The target was the aromatic-ring-hydroxylating dioxygenase subunit beta from Sulfolobaceae.

Target sequence: MSSQRVLKEEIENFIYREMRLLDEKRYQEWLDLFSDDGVYWIPRWISENNIVENPEDDLNILYLDKSRLEIYIKRILTGMAYTYEPHARTTRLVSNILIGEHTTEDNIQVLCKFIMNMFRAQPHELYGPRMQETLSGDIEYRLKRVNGGFKIKLKKIVLINEPIVGGQIYVI

Starting binder: SMTLEELVERLRELAAEGRGYSKEAEEILKEARDMSLDELEEDPDNEKVWKYFDELLRFIIGIQRYYLLNGKERR

Folding the sequences together gives this model.
């Protein structure tokens, strides 16, 4: 088995694990996959064919460095324990995983497609009606190899659609 | 300069006037979003600021939705 096939299999398993952590609501373990300089980015569409290019100069759906991502996750966890109920059930499928041609161990580009189904089984006065919704789009990861695995330097998610309830509940 | 509360009130006014998708609204949204994140870094348990953060996110998604709907409604 070539070293390229071994690397791709390692990356695929890492991404499958990252998606499983989210579906299992293991948000602290998921957060720990990010490097200290990690960024979580969901750009908005600024025209029919263009997304935000410079995230610091425009409006994004979310654009969070690790410390702000930690705050966002803490809010979700606090809401789950205190006010944010019930959890939506989710499944995340990822496919079409490609490794960029100009990668280094410190900056491995990975491109993939995803589909996320969500179902809120119980209506809630604050969280909205019983509903099912699908999100899909493209993910670009920038990974860095570390001892025994990878850390996420960038998770960039370009949605083909938008969340119905406003997005602050979603960790994609 | 305006406070986060004043920025959010201005956005609500623009939306009520049918101008929630204007260039002015986008400028206020950018300033308010940045301010809300700065405040939450200093006080992550501030429920009032979290409510503003959530409202600002809905405004941002509304701008995107408006654009997508205009592009798709004619087909």
């Amino acid at each position: 088995m070539s070293s390229q096939r071994v690397l791709k299999e390692e990356i695929e398993n890492f991404i499958y694990r990252e998606m499983r952590l989210l579906d299992e609501k293991r948000y602290q373990e998921w957060l720990d996959l990010f490097s200290d300089d990690g960024v979580y980015w969901i750009p908005r569409w600024i025209s029919e064919n263009n997304i935000v290019e410079n995230p610091e100069d425009d409006l994004n759906i979310l654009y969070l460095d690790k410390s702000r991502l930690e705050i966002y996750i803490k809010r979700i966890l606090t809401g789950m324990a205190y006010t944010y109920e019930p959890h939506a059930r989710t499944t995340r499928l990822v496919s079409n995983i490609l490794i960029g041609e100009h990668t280094t161990e410190d900056n491995i580009q990975v491109l993939c497609k995803f589909i996320m189904n969500m179902f809120r089984a119980q209506p809630h006065e604050l969280y909205g009606p019983r509903m099912q919704e699908t999100l899909s789009g493209d993910i670009e990861y920038r990974l860095k190899r570390v001892n025994g695995g990878f850390k996420i330097k960038l998770k960039k998610i370009v949605l083909i659609n938008e969340p119905i309830v406003g997005g602050q509940i979603y960790v994609i | 300069s305006m406070t986060l509360e004043e920025l959010v009130e201005r956005l609500r006014e623009l939306a009520a006037e049918g101008r929630g998708y204007s260039k002015e609204a986008e400028e206020i949204l950018k300033e308010a979003r940045d301010m809300s994140l700065d405040e939450l870094e200093e006080d992550p348990d501030n429920e009032k600021v979290w409510k503003y953060f959530d409202e600002l996110l809905r405004f941002i998604i509304g701008i995107q939705r408006y654009y997508l709907l205009n592009g798709k409604e004619r087909r």

All structures and binding effects here were computed rather than measured, and may be mistaken.

## Arg33Leu/Phe53Gln

Arg33Leu/Phe53Gln reduced predicted binding. In the binder's second helix, Arg33 had hydrogen-bonded to the backbone of target Ile61, which a leucine side chain cannot do. In the third helix, Phe53 had rested against target Tyr72. Neither replacement held a steady contact, so either loss could have mattered.

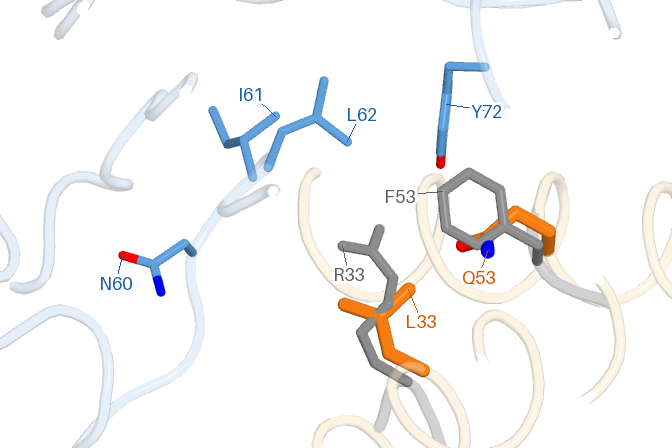
Arg33Leu/Phe53Gln near target Ile61 and Tyr72, with old side chains gray, new ones orange and target residues blue. Throughout, dashed lines are the polar contacts of just the one model drawn; the text goes by what most predictions agree on, which may be fewer bonds.

## Arg33Phe/Leu57Thr

The modelled interaction got weaker with Arg33Phe/Leu57Thr. Phe33 traded the backbone hydrogen bond for packing against target Leu62. In the third helix, Leu57 had reached target Ile61, Gly167 and Gln168, whereas the shorter threonine only grazed Val165.

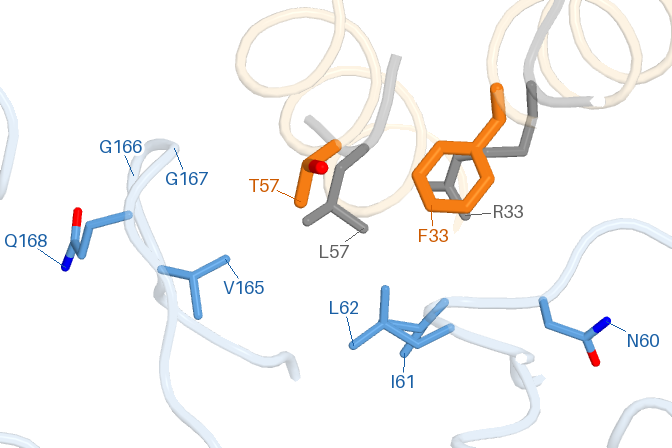
Arg33Phe/Leu57Thr beside target Ile61, Leu62 and Val165 to Gln168.

## Glu41Val/Trp50Leu

With Glu41Val/Trp50Leu, predicted binding fell sharply. Both binder positions faced a target helix. Val41 still touched target Ile71 but gave up the glutamate's salt bridge to Arg68. Trp50 had covered target Ile71, Tyr72 and Arg75, while leucine reached only Arg75. Losing a charge pair and a broad aromatic surface together probably explained the drop.

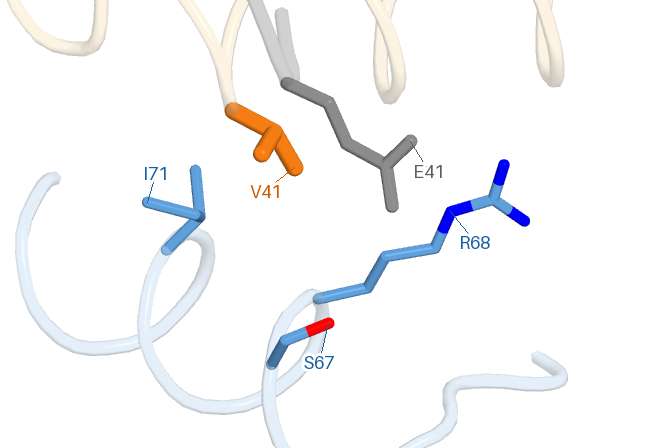
Glu41Val with target Ser67, Arg68 and Ile71.

## Glu47Pro/Ile61Leu

Glu47Pro/Ile61Leu left predicted binding essentially unchanged. In the third helix, Glu47 had only brushed target Arg75, so proline forfeited little. Binder Leu61 kept the isoleucine's contact with target Pro163 and added target Ile61 and Gly167, without net benefit. The starting design remained the parent sequence.

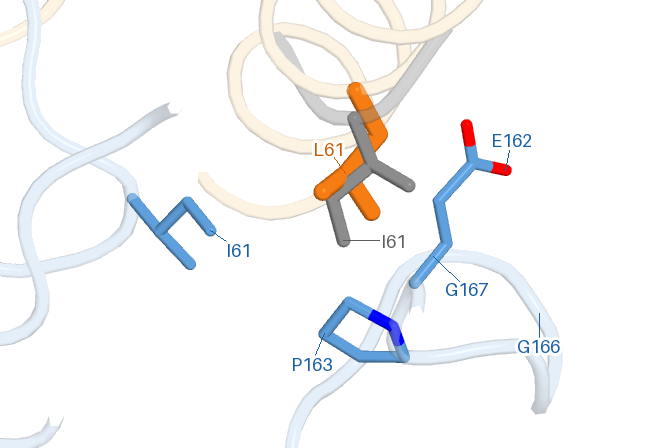
Ile61Leu among target Ile61, Pro163 and Gly167.

## Arg33Met/Glu47Met

Predicted binding was about the same for Arg33Met/Glu47Met, and the mutant was set aside. Neither methionine engaged the target steadily. The hydrogen bond from position 33 therefore seemed dispensable here, although a new salt bridge from binder Asp34 to target Arg68 may have compensated.

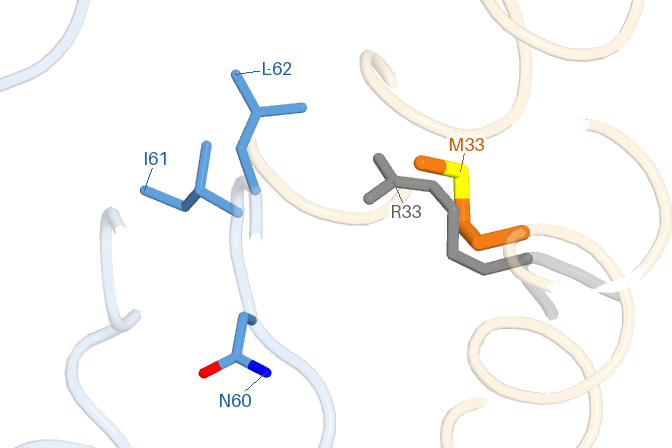
Arg33Met next to target Asn60, Ile61 and Leu62.

## Leu57Gln

The single mutation Leu57Gln strengthened the modelled interaction and entered the parent sequence. In place of leucine's packing, glutamine hydrogen-bonded to the backbone of target Ile61 and lay against Ile169. Its amide apparently suited the accessible backbone of this strand, with a reach that threonine had lacked.

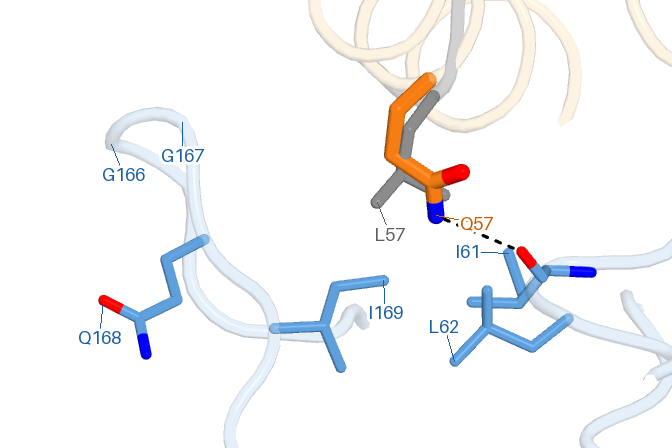
Leu57Gln with target Ile61 and Gly166 to Ile169.

## Arg33Gln/Asp34Glu

Arg33Gln/Asp34Glu improved predicted binding, and both mutations were carried forward. Gln33 bonded to the backbone of target Asn60 as well as Ile61, plausibly because an amide can both donate and accept hydrogen bonds. Glu34, one methylene longer than aspartate, turned a marginal contact with target Arg68 into a salt bridge. Their contributions could not be separated.

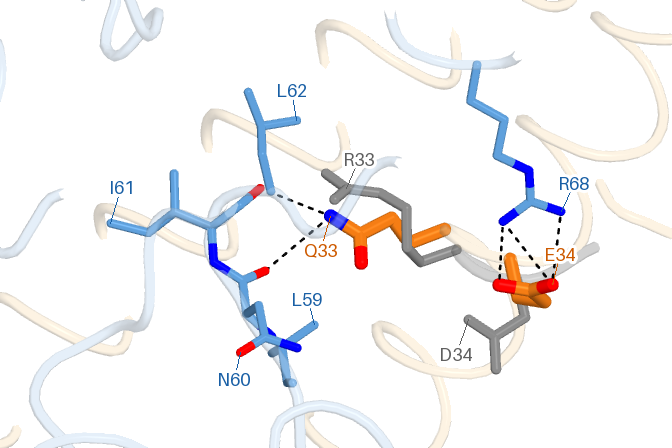
Arg33Gln/Asp34Glu facing target Asn60, Ile61 and Arg68.

## Ile60Leu

Ile60Leu made the modelled interaction weaker. Both isomers packed from the third helix against target Leu59 and Ile61, although neighbouring binder Ile61 lost touch with target Glu162. The contacts explained little; perhaps the beta-branched shape fitted better.

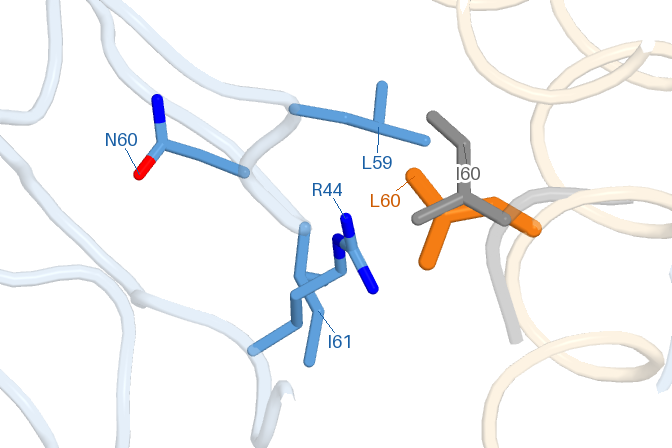
Ile60Leu against target Leu59 and Ile61.

## Tyr21Ala/Glu26Arg

Tyr21Ala/Glu26Arg made no appreciable difference to predicted binding and was dropped. Binder loop position 21 had no steady target contact with either side chain. In the second helix, Arg26 replaced a salt bridge to target Arg44 with a like-charge encounter, but also removed an acid from beside target Asp58. Binder Glu73 paired with Arg44 instead, possibly offsetting the loss.

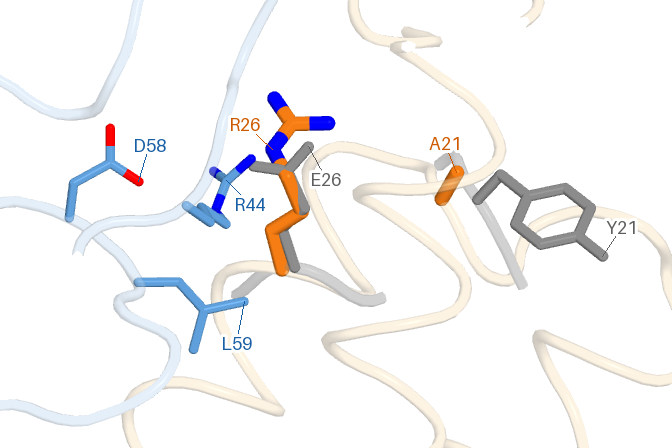
Tyr21Ala/Glu26Arg with target Arg44, Asp58 and Leu59.

## Glu26Arg/Lys30Met

For Glu26Arg/Lys30Met, predicted binding was unchanged, and the parent sequence stayed. Arg26 again sat near target Arg44, this time also touching Leu59. A turn along the helix, Met30 preserved lysine's packing on target Asp57, Asp58 and Leu59 but not its hydrogen bond to the Glu56 backbone. Neither lost polar contact appeared essential.

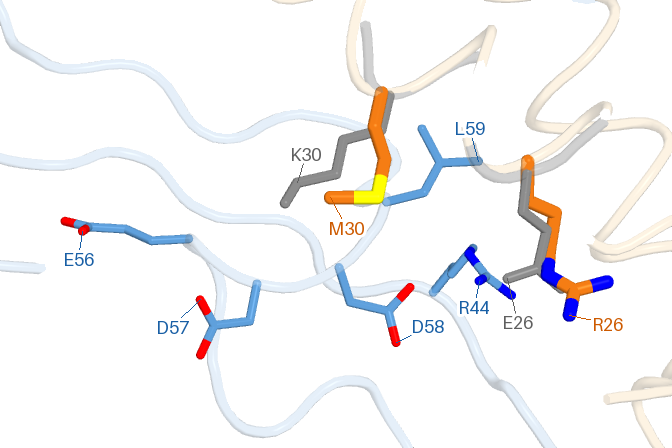
Glu26Arg/Lys30Met alongside target Arg44 and Glu56 to Leu59.

## Leu37Tyr/Arg74Glu

Predicted binding was reduced by Leu37Tyr/Arg74Glu. In the second helix, Tyr37 met the same target residues as leucine, Leu64 and Arg68, but binder Glu41 lost a hydrogen bond to target Ser67, perhaps disturbed by the larger ring. In the binder's terminal loop, Glu74 removed a positive charge near target Arg44 without forming a steady contact.

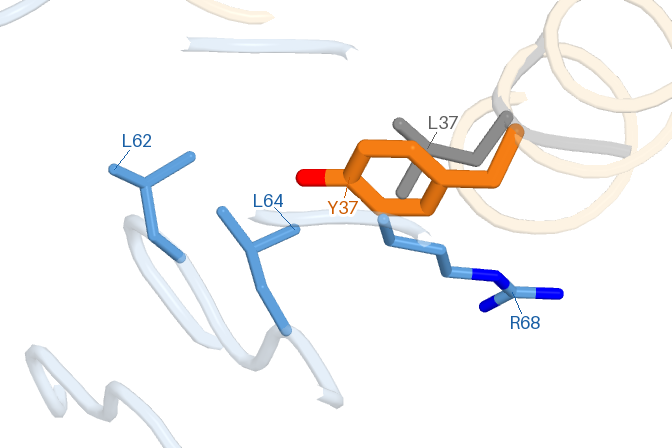
Leu37Tyr with target Leu62, Leu64 and Arg68.

## Ile61Leu/Ile63His

The modelled interaction was no stronger or weaker with Ile61Leu/Ile63His, which was not kept. Binder Leu61 still touched target Ile61 and exchanged Glu162 for Gly167 and Ile169. Nearby, His63 gave up only a glancing contact with target Arg44. The salt bridge to target Arg75 passed from binder Glu47 to Asp54.

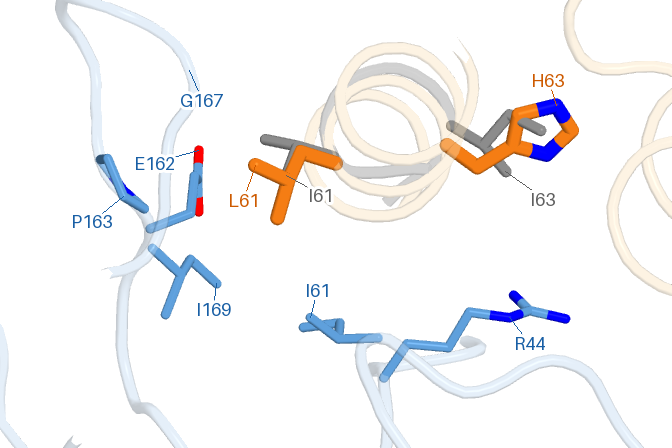
Ile61Leu/Ile63His near target Arg44, Ile61, Gly167 and Ile169.

## Ile61Ser/Arg74Glu

Ile61Ser/Arg74Glu also left predicted binding about where it was, so the parent sequence stood. The small serine lost the packing on target Ile61 and Glu162 and merely skimmed Pro163 and Ile164, suggesting that bulk was not critical here. Glu74 again found no partner. Its tolerance in this mutant hinted that Tyr37 had caused the earlier reduction.

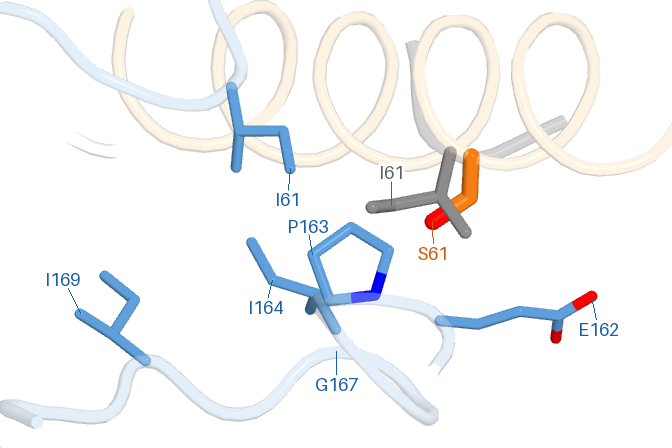
Ile61Ser beside target Ile61 and Glu162 to Ile164.

## Gln33Lys/Ile60Leu

Gln33Lys/Ile60Leu weakened the modelled interaction. Lys33 retained the backbone bonds to target Asn60 and Ile61, and Leu60 still met target Leu59 and Ile61. However, binder Lys30 lost its packing on target Leu59, as did binder Gln64 on target Trp45. Ile60Leu had been unfavorable alone, so the lysine was not necessarily responsible.

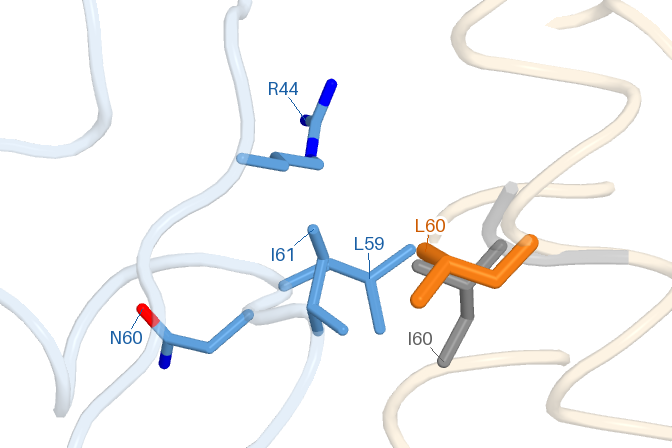
Ile60Leu with target Arg44, Leu59, Asn60 and Ile61.

## Ile61Leu/Tyr67Val

Predicted binding improved with Ile61Leu/Tyr67Val, which became the parent sequence. Binder Leu61 packed against target Ile61, Pro163 and Ile169. Further along the third helix, Tyr67 had scarcely reached target Ile46, whereas the compact valine settled against the Trp45, Ile46 and Ser47 loop. Since both earlier mutants containing Ile61Leu had been neutral, valine was the likelier contributor, though it was never tested alone.

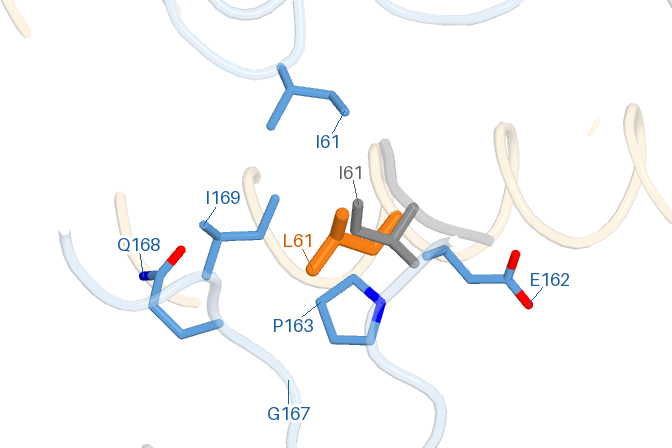
Ile61Leu with target Ile61, Glu162, Pro163 and Ile169.

## The final design

The best design carried Arg33Gln/Asp34Glu/Leu57Gln/Ile61Leu/Tyr67Val. Its predicted binding was far stronger than at the start, and its interface was modelled with confidence.

Final binder: SMTLEELVERLRELAAEGRGYSKEAEEILKEAQEMSLDELEEDPDNEKVWKYFDELQRFILGIQRYVLLNGKERR

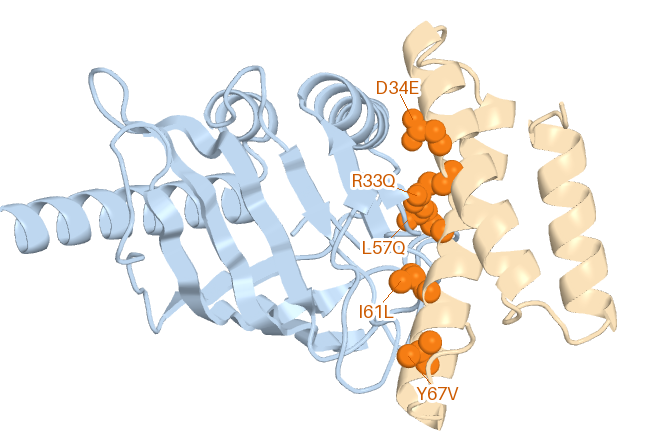
The final complex, with the target pale blue, the binder pale orange and side chains that differ from the start as orange spheres.

## What the target wanted

The predictions favored polar side chains able to reach the target backbone at Asn60 and Ile61, supplied by binder Gln57 and Gln33. Along the target helix, they favored acids around Arg68, at binder positions 34, 38 and 41, and aromatic cover from Trp50 and Phe53 over target Ile71, Arg75 and Tyr72. Aliphatic residues completed the fit: binder Leu37 on target Leu64, Ile60 on target Leu59 and Ile61, and Val67 on the Trp45 loop. Binder Gln64 also bonded to that loop, and Arg65 paired with target Glu162, although neither was varied.

Binder positions 21, 26, 30, 47, 61 and 63 appeared tolerant. The changes to avoid, on these predictions, were leucine at 60, probably tyrosine at 37, a hydrophobic residue at 33 combined with trimming 53 or 57, and above all losing Glu41 and Trp50 together.